The target was an AAA-ATPase from Caudoviricetes, the tailed phages, and the sequence used may be a single domain of the protein.

Target sequence: MSAVVGVVSRTLDCAARLARALNVARTVPMSVPSIKQGHGRGFSFDAVIVDDEVMPLDDCVLGTLAPAMHAHGAKMYAVREVEL

The binder was an antibody Fv, with its heavy chain (HC) and light chain (LC) each numbered sequentially.

Starting design: VH: DVQLQESGPSLVKPSQTLSLTCSVTGDSDIYDFYSWIRKFPGNRLEYMGYVFGKTYTNYNPSLKSRISITRDTSKNQYYLDLNSVTTEDTATYYCANGAGEYWGQGTLVTVSA VL: DIVLTQSPATLSVTPGNSVSLSCRASQSVSNKLHWYQQKSHESPRLLIKAQGQRASGIPSRFSGSGSGTDFTLSINSVETEDFGMYFCQQVYPNSFTFGGGTKLEIK

Structure prediction before any mutation:
């Protein structure tokens, strides 16, 4: 079974494109606005990859993501698309 | 690999603030979980809380009025402050990382007049 | 608050035999339960993560099972280095409380 990886960018389309570039089996693309509305709740992520253009994430976003990451001790990484 | 080491006083007087430092070496990511756990006499463990990233914290509700966990990423350290301590706060204090994969060695803090 | 009750409090076993340690939660914690080993004068060591996944470097003789309220840590063919304290910890939804521990000792 592959890891579940959250992918965060400015829009859902950007997050989806970044997710495809990562070439991992299970991704959950999310946008900063969708996370602020609760997107990502109920997941247990093994990692979260964030488009560097949206860093730093505010506490509203982290309040949704951290609980979804805690049980697995997931790490959050910032990436730029050119580095992929 | 991540290595953690607790430091701070071993004796604190009641009503004072207990302040501990966890020094982190090895691979440490800015957006990871850094927690404090304590073990009371009698082998009872209590999860105190964590800091995630630079400033996001989550505390055990039983401690929320007295606890502060902070981090200085430039020093690769994070801290525990526990206010208004009593003898019931005597314990071995551990810092830990991630899901609990890496732990410090623990430091005994005695609260005594 | 969620209370985790570990049983038995003490378990005596001859090396080579297999044992099961119980952890019961006062309400469902889904599959979000960790198991730790702690030997005298050492820090806790993560054995089993949520969903029953063995932590890195943990021997295959350790396994975790259960969900909801009833969880079991199994140790097949106990070795002399396995003696010590074992704790469960719920990691859902908050407080992240520990059980009272089971002492595994030589018979």
């Amino acid at each position: 079974m592959s890891a579940v990886v959250g992918v965060v960018s400015r829009t859902l389309d950007c997050a989806a494109r970044l997710a495809r570039a990562l070439n991992v089996a299970r991704t959950v693309p999310m946008s900063v606005p969708s996370i602020k509305q609760g997107h990502g709740r109920g997941f247990s992520f093994d990692a979260v990859i964030v488009d560097d253009e949206v860093m730093p994430l505010d506490d509203c976003v982290l309040g949704t993501l951290a609980p979804a990451m805690h049980a697995h001790g997931a790490k959050m990484y910032a990436v730029r698309e050119v580095e992929l | 690999d991540v290595q953690l080491q607790e430091s701070g006083p071993s004796l604190v007087k009641p009503s004072q603030t207990l302040s501990l430092t966890c020094s982190v070496t090895g691979d440490s990511d800015i957006y990871d979980f850094y927690s404090w756990i304590r073990k009371f006499p009698g082998n009872r463990l209590e999860y105190m809380g964590y800091v995630f990233g630079k400033t996001y914290t989550n505390y055990n509700p039983s401690l929320k009025s007295r606890i502060s966990i902070t981090r200085d990423t430039s020093k690769n350290q994070y801290y525990l402050d526990l206010n208004s301590v009593t003898t019931e706060d005597t314990a071995t204090y551990y810092c830990a990382n991630g899901a609990g994969e890496y732990w410090g060695q623990g430091t005994l803090v005695t609260v005594s007049a | 608050d969620i209370v985790l009750t570990q049983s038995p409090a003490t378990l005596s076993v001859t090396p080579g035999n297999s044992v099961s340690l119980s952890c019961r939660a006062s309400q469902s914690v889904s599959n979000k339960l960790h198991w730790y080993q702690q030997k005298s004068h050492e820090s806790p060591r993560l054995l089993i993560k949520a969903q029953g996944q063995r932590a890195s470097g943990i021997p295959s003789r350790f396994s975790g099972s259960g969900s909801g309220t009833d969880f079991t840590l199994s140790i097949n063919s106990v070795e002399t280095e396995d003696f010590g304290m074992y704790f469960c910890q719920q990691v859902y939804p908050n407080s992240f409380t520990f059980g009272g521990g089971t002492k595994l000792e030589i018979k």

The target site comprised a helical stretch from D59 to H72, a turn at G73 and A74, a strand from K75 to Y77, and loop residues S44, M55 and P56. All structures and binding effects described here came from computation, not measurement. Each trial was compared with the parent, the best design up to that point.

## Trial 1

HC F52G removed a CDR-H2 ring that lay against target L62, A66, M69 and M76. The mutation appeared highly detrimental to predicted binding and was dropped. The variant could not be placed reliably on the target. Glycine probably left bare a hydrophobic patch spanning the helix and strand.

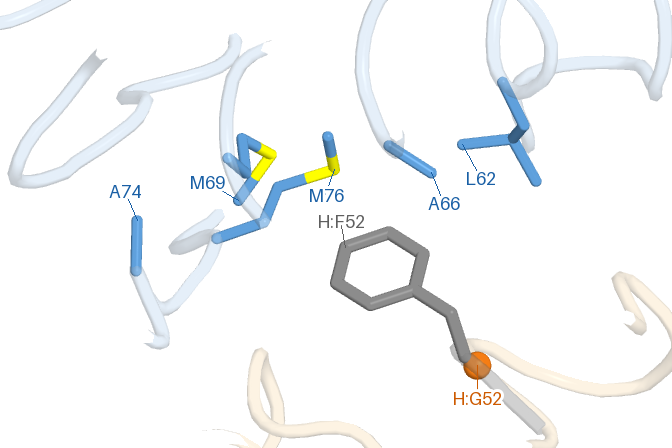
HC F52G overlaid on the parent's pose near target L62, A66, M69 and M76, with the old side chain gray, the new residue orange and target residues blue. Here and below, any dashes link polar atoms that lie close in one sampled model; the text goes by what most predictions agree on, which may be fewer bonds.

## Trial 2

HC F52Y added a hydroxyl to the same ring, while HC Y56E replaced a CDR-H2 tyrosine touching target L62, G63 and A66. The pair was expected to weaken the complex greatly and was not kept. HC Y52 lost target L62 and M76, HC E56 sat near the like-charged target D59, and HC Y31 lost its backbone hydrogen bond to target M76. Poorer packing and charge repulsion may both have contributed.

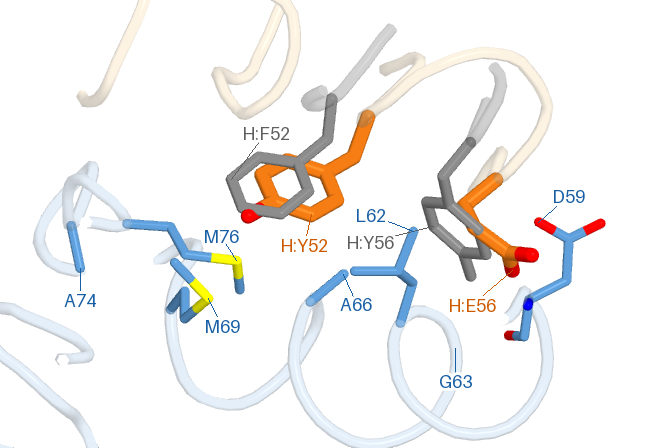
HC F52Y and Y56E with target D59, L62, G63, A66, M69 and M76.

## Trial 3

HC Y31K replaced a CDR-H1 tyrosine that contacted target M55, L62 and M76 and made a backbone hydrogen bond with M76. HC A99T enlarged a CDR-H3 residue that only grazed target A71, H72 and G73. Together they pushed predicted binding sharply downward and were discarded. No dependable binding mode emerged. Lysine may have suited the nonpolar patch poorly, but threonine's share was unknown.

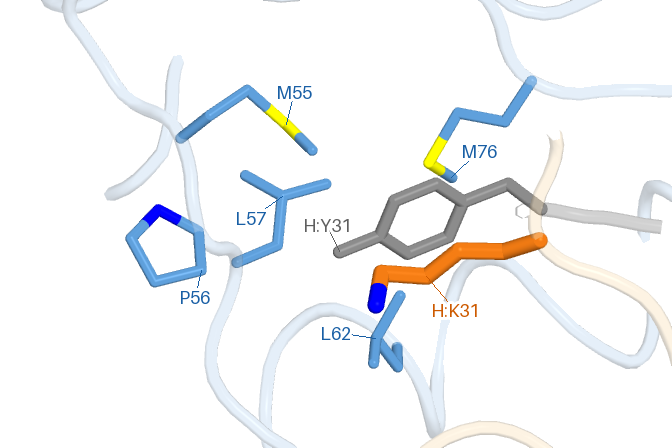
HC Y31K with target M55, P56, L62 and M76.

## Trial 4

HC Y50K and Y56I replaced CDR-H2 tyrosines, the first resting on target H70 and the second on L62, G63 and A66. The combination appeared very damaging to predicted binding, and the parent was retained. The variant's position on the target was uncertain. Flat rings plausibly covered this helix face better than a flexible charge or a branched side chain.

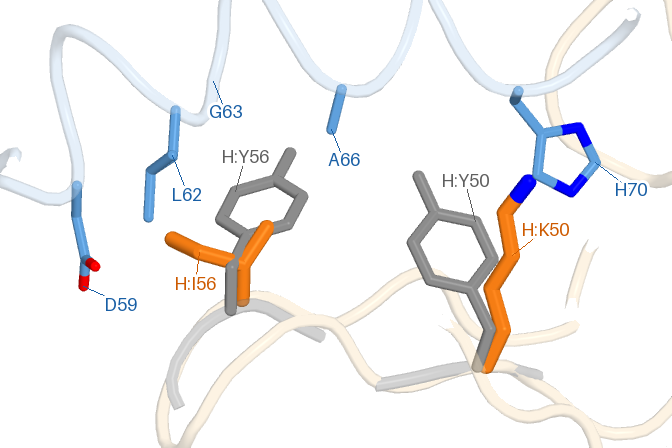
HC Y50K and Y56I overlaid on the parent's pose near target L62, G63, A66 and H70.

## Trial 5

HC F33L replaced a CDR-H1 ring nestled against target A66, M69, H70 and G73. LC H34Y replaced a CDR-L1 histidine hydrogen-bonded to the backbone of target A71. These mutations were expected to leave the complex much weaker and were dropped. No trustworthy arrangement was found. Leucine may have underfilled its site, or tyrosine may have crowded the helix end.

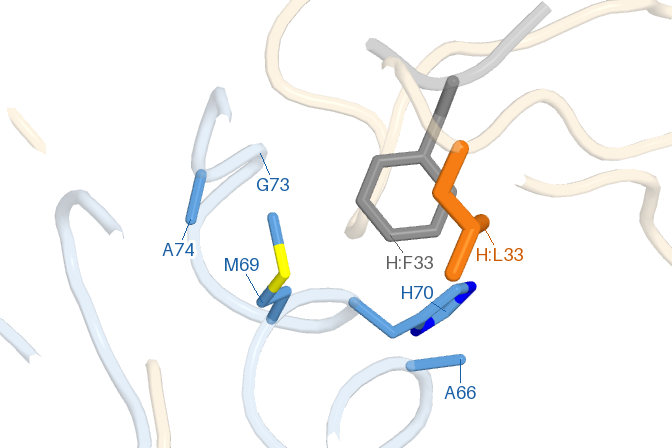
HC F33L with target A66, M69, H70 and G73.

## Trial 6

HC A99Y put a large ring in place of the alanine that skimmed target A71, H72 and G73. It moved predicted binding downward and was not adopted. The tyrosine touched target M69, H70 and G73 and hydrogen-bonded to the M69 and A74 backbones. However, HC Y47 lost its hydrogen bond to target H70, and HC D32 its packing against target K75. The added bulk apparently disturbed more than it contributed.

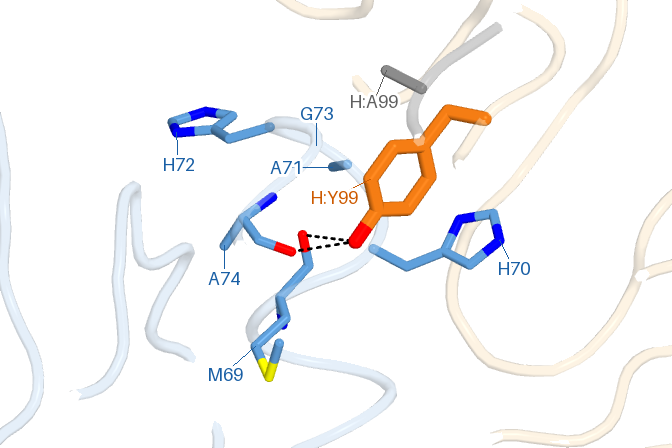
HC A99Y with target M69 through A74.

## Trial 7

HC D32S removed a CDR-H1 aspartate that lay against target K75 and formed a salt bridge with it. LC G52N altered a CDR-L2 position with no persistent target contact. The pair appeared beneficial to predicted binding, and the variant became the parent.

HC S32 only brushed target K75, and LC N52 remained out of steady contact. Meanwhile, HC D29 moved against target K75, and framework residue LC K49 gained a hydrogen bond to the backbone of target H72. The benefit may have come from neighbors settling into better positions, though neither mutation was tested alone.

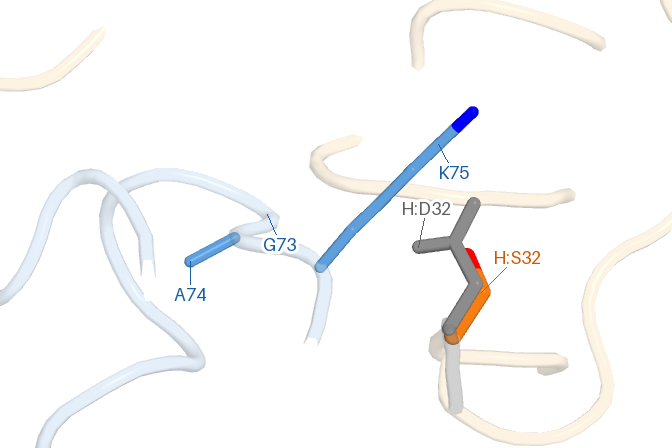
HC D32S with target G73, A74 and K75.

## Trial 8

HC Y56N shortened the residue covering target L62, G63 and A66. It was paired with LC H34Y, where histidine touched target A71 and bonded to its backbone. The pair was expected to weaken the complex substantially and was discarded.

HC N56 contacted only target G63, whose backbone it hydrogen-bonded, while LC Y34 bonded to the target A71 and H72 backbones. HC Y31 lost its backbone bond to target M76, and HC F33 lost target G73. The new polar contacts probably could not offset these losses and the reduced helix coverage.

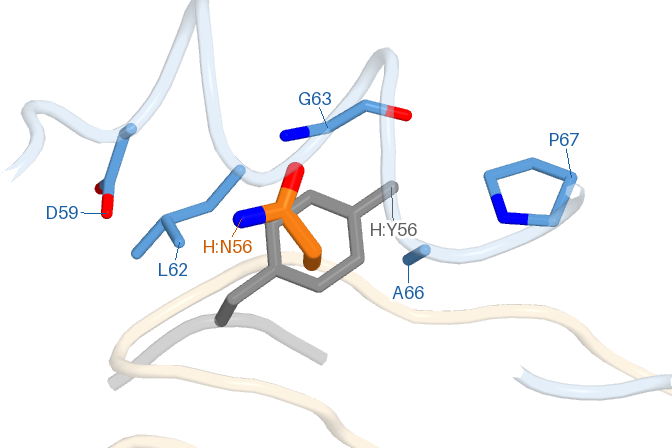
HC Y56N with target D59, L62, G63 and A66.

## Trial 9

LC V91A trimmed a CDR-L3 valine touching target H70 and A71. It moved predicted binding in neither direction to any clear degree, so the parent stood. Alanine kept the A71 contact, and HC Y47 came to lie against target H70, perhaps compensating for the missing methyl groups.

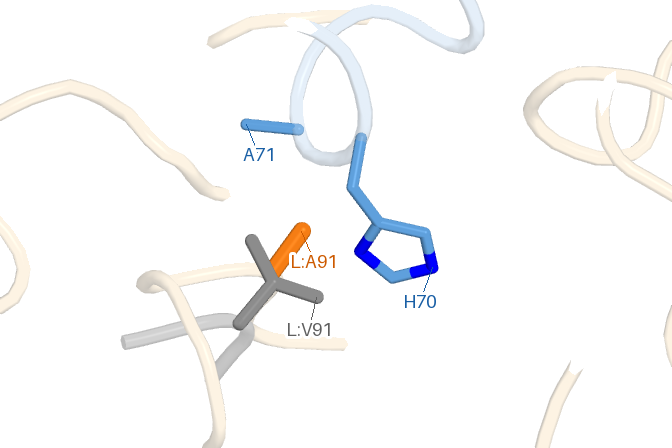
LC V91A with target H70 and A71.

## Trial 10

LC P93G replaced a CDR-L3 proline that had no lasting contact with the target. It appeared inconsequential for predicted binding and was not carried forward. Glycine likewise stayed off the target, which probably explained the tolerance. A new hydrogen bond from LC Q53 to target H72 brought no evident benefit.

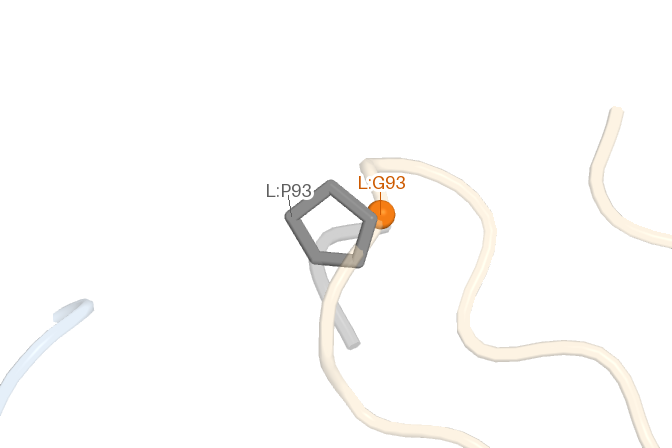
LC P93G, with no target residue near enough to be drawn.

## Trial 11

HC Y31R replaced the tyrosine that lay against target M55 and M76 and paired with the M76 backbone. LC K49R changed the lysine bonded to the backbone of target H72. The mutations were expected to weaken the complex severely and were dropped. The complex could not be modelled with confidence. As in trial 3, a positive charge facing the methionines was a plausible cause, but it was not isolated.

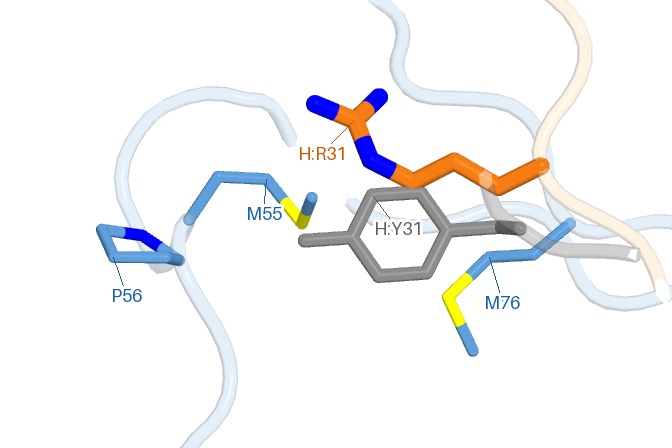
HC Y31R with target M55, P56 and M76.

## Trial 12

HC F33S removed the ring contacting target A66, M69, H70 and G73, and HC T55N changed a CDR-H2 residue at the fringe of target D59. They drove predicted binding far downward and were not kept. Serine touched and hydrogen-bonded to H70 alone, while asparagine remained peripheral. HC F52 also lost target M76, and HC Y56 lost target L62, suggesting that the ring had supported the surrounding aromatic cluster.

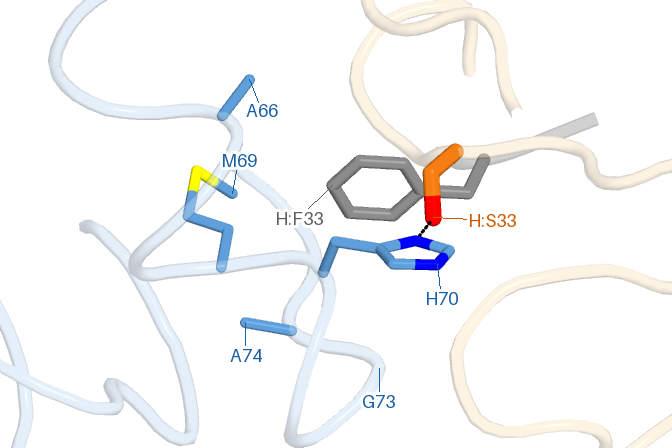
HC F33S with target A66, M69, H70 and G73.

## Trial 13

HC Y31K and F33Q replaced the CDR-H1 rings that covered target M55 and M76 and target A66, M69, H70 and G73, respectively. The combination appeared strongly detrimental to predicted binding and was discarded. No credible bound orientation resulted. Flexible polar side chains were probably poor substitutes on this largely nonpolar surface.

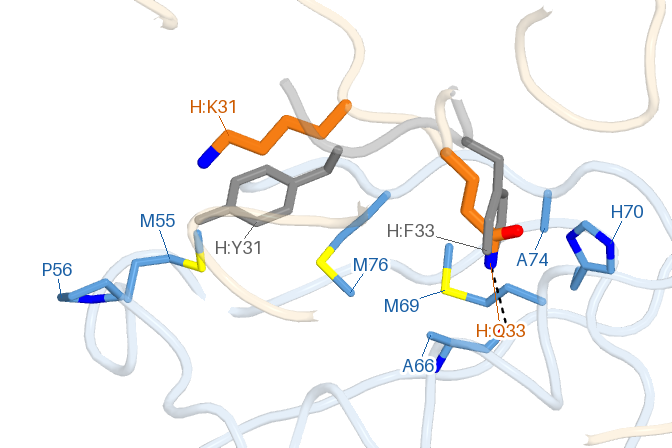
HC Y31K and F33Q with target M55, A66, M69, H70 and M76.

## Trial 14

HC F33Y added only a hydroxyl to the ring seated against target A66, M69, H70 and G73. It was expected to weaken the complex, and the parent was retained. Tyrosine hydrogen-bonded to the A66 and H70 backbones but lost M69 and G73. The HC Y31 backbone bond to target M76 disappeared, as did the HC Y47 and Y50 contacts with target H70. Accommodating the hydroxyl probably shifted the ring and its neighbors.

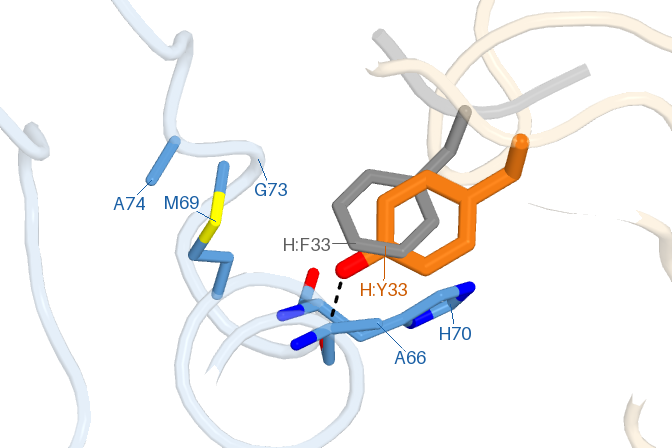
HC F33Y with target A66, M69, H70 and G73.

## Trial 15

HC D29N neutralized a CDR-H1 aspartate that rested against target K75 and formed a salt bridge with it. The mutation pushed predicted binding upward, and this variant became the parent. Asparagine hydrogen-bonded to the backbone of target M76, and HC S32 gained closer contact with target K75. Unlike a carboxylate, an amide can donate hydrogen bonds, which may have suited the strand edge. HC D27 formed a salt bridge with target K75 in this design, so the lysine still had a charged partner.

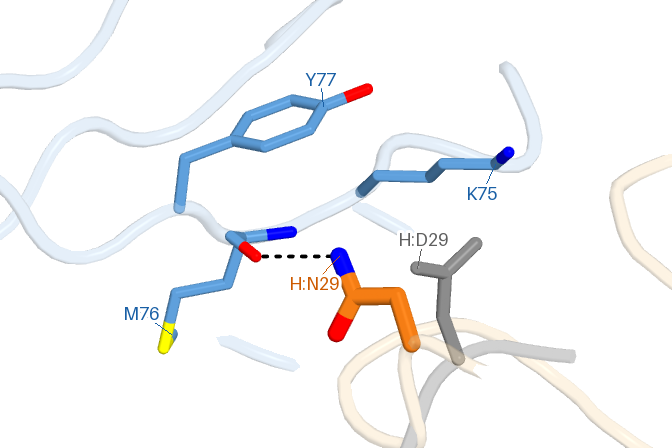
HC D29N with target K75, M76 and Y77.

## Trial 16

HC A99P introduced proline at the CDR-H3 position lightly touching target A71, H72 and G73. It appeared highly detrimental to predicted binding and was dropped. Proline lay against target G73, while HC F33 lost that contact and LC V91 lost target H70. The rigid residue may have reshaped the short loop and displaced its neighbors.

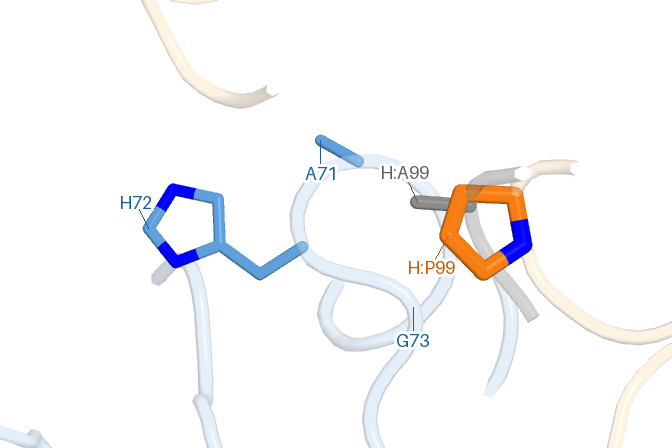
HC A99P with target A71, H72 and G73.

## Final design and target preferences

The best design was that of trial 15, carrying HC D29N, HC D32S and LC G52N. It was predicted to bind far better than the starting design, with a confidently modelled interface.

Final design: VH: DVQLQESGPSLVKPSQTLSLTCSVTGDSNIYSFYSWIRKFPGNRLEYMGYVFGKTYTNYNPSLKSRISITRDTSKNQYYLDLNSVTTEDTATYYCANGAGEYWGQGTLVTVSA VL: DIVLTQSPATLSVTPGNSVSLSCRASQSVSNKLHWYQQKSHESPRLLIKAQNQRASGIPSRFSGSGSGTDFTLSINSVETEDFGMYFCQQVYPNSFTFGGGTKLEIK

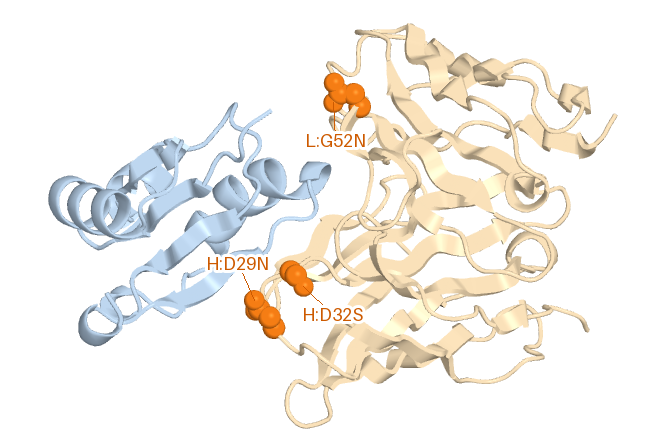
The whole final complex, with the target pale blue, the binder pale orange and side chains differing from the start as orange spheres.

The predictions favored aromatic coverage of the target's nonpolar face: phenylalanine at HC 33 against A66, M69, H70 and G73, phenylalanine at HC 52 against L62, M69 and M76, tyrosine at HC 31 against M55 and M76, and tyrosine at HC 56 against L62, G63 and A66. The evidence was most direct for HC 33 and 52, since the tyrosines were changed only alongside other mutations.

Along the target strand, the predictions favored backbone hydrogen bonds to M76 from HC Y31 and N29, with a neutral serine at HC 32 and HC D27 pairing with K75. At the helix end, the best design surrounded target H70 with HC Y47, HC Y50 and LC F96, while LC H34 and K49 bonded to the target A71 and H72 backbones. Alanine was preferred at HC 99, whereas LC 91 and 93 tolerated smaller residues.

The predictions argued against shrinking the central rings or making them polar, placing positive charge by the target methionines or negative charge beside target D59, and putting bulk or proline at HC 99. Added hydrogen bonds were not favored when they came at the cost of existing packing.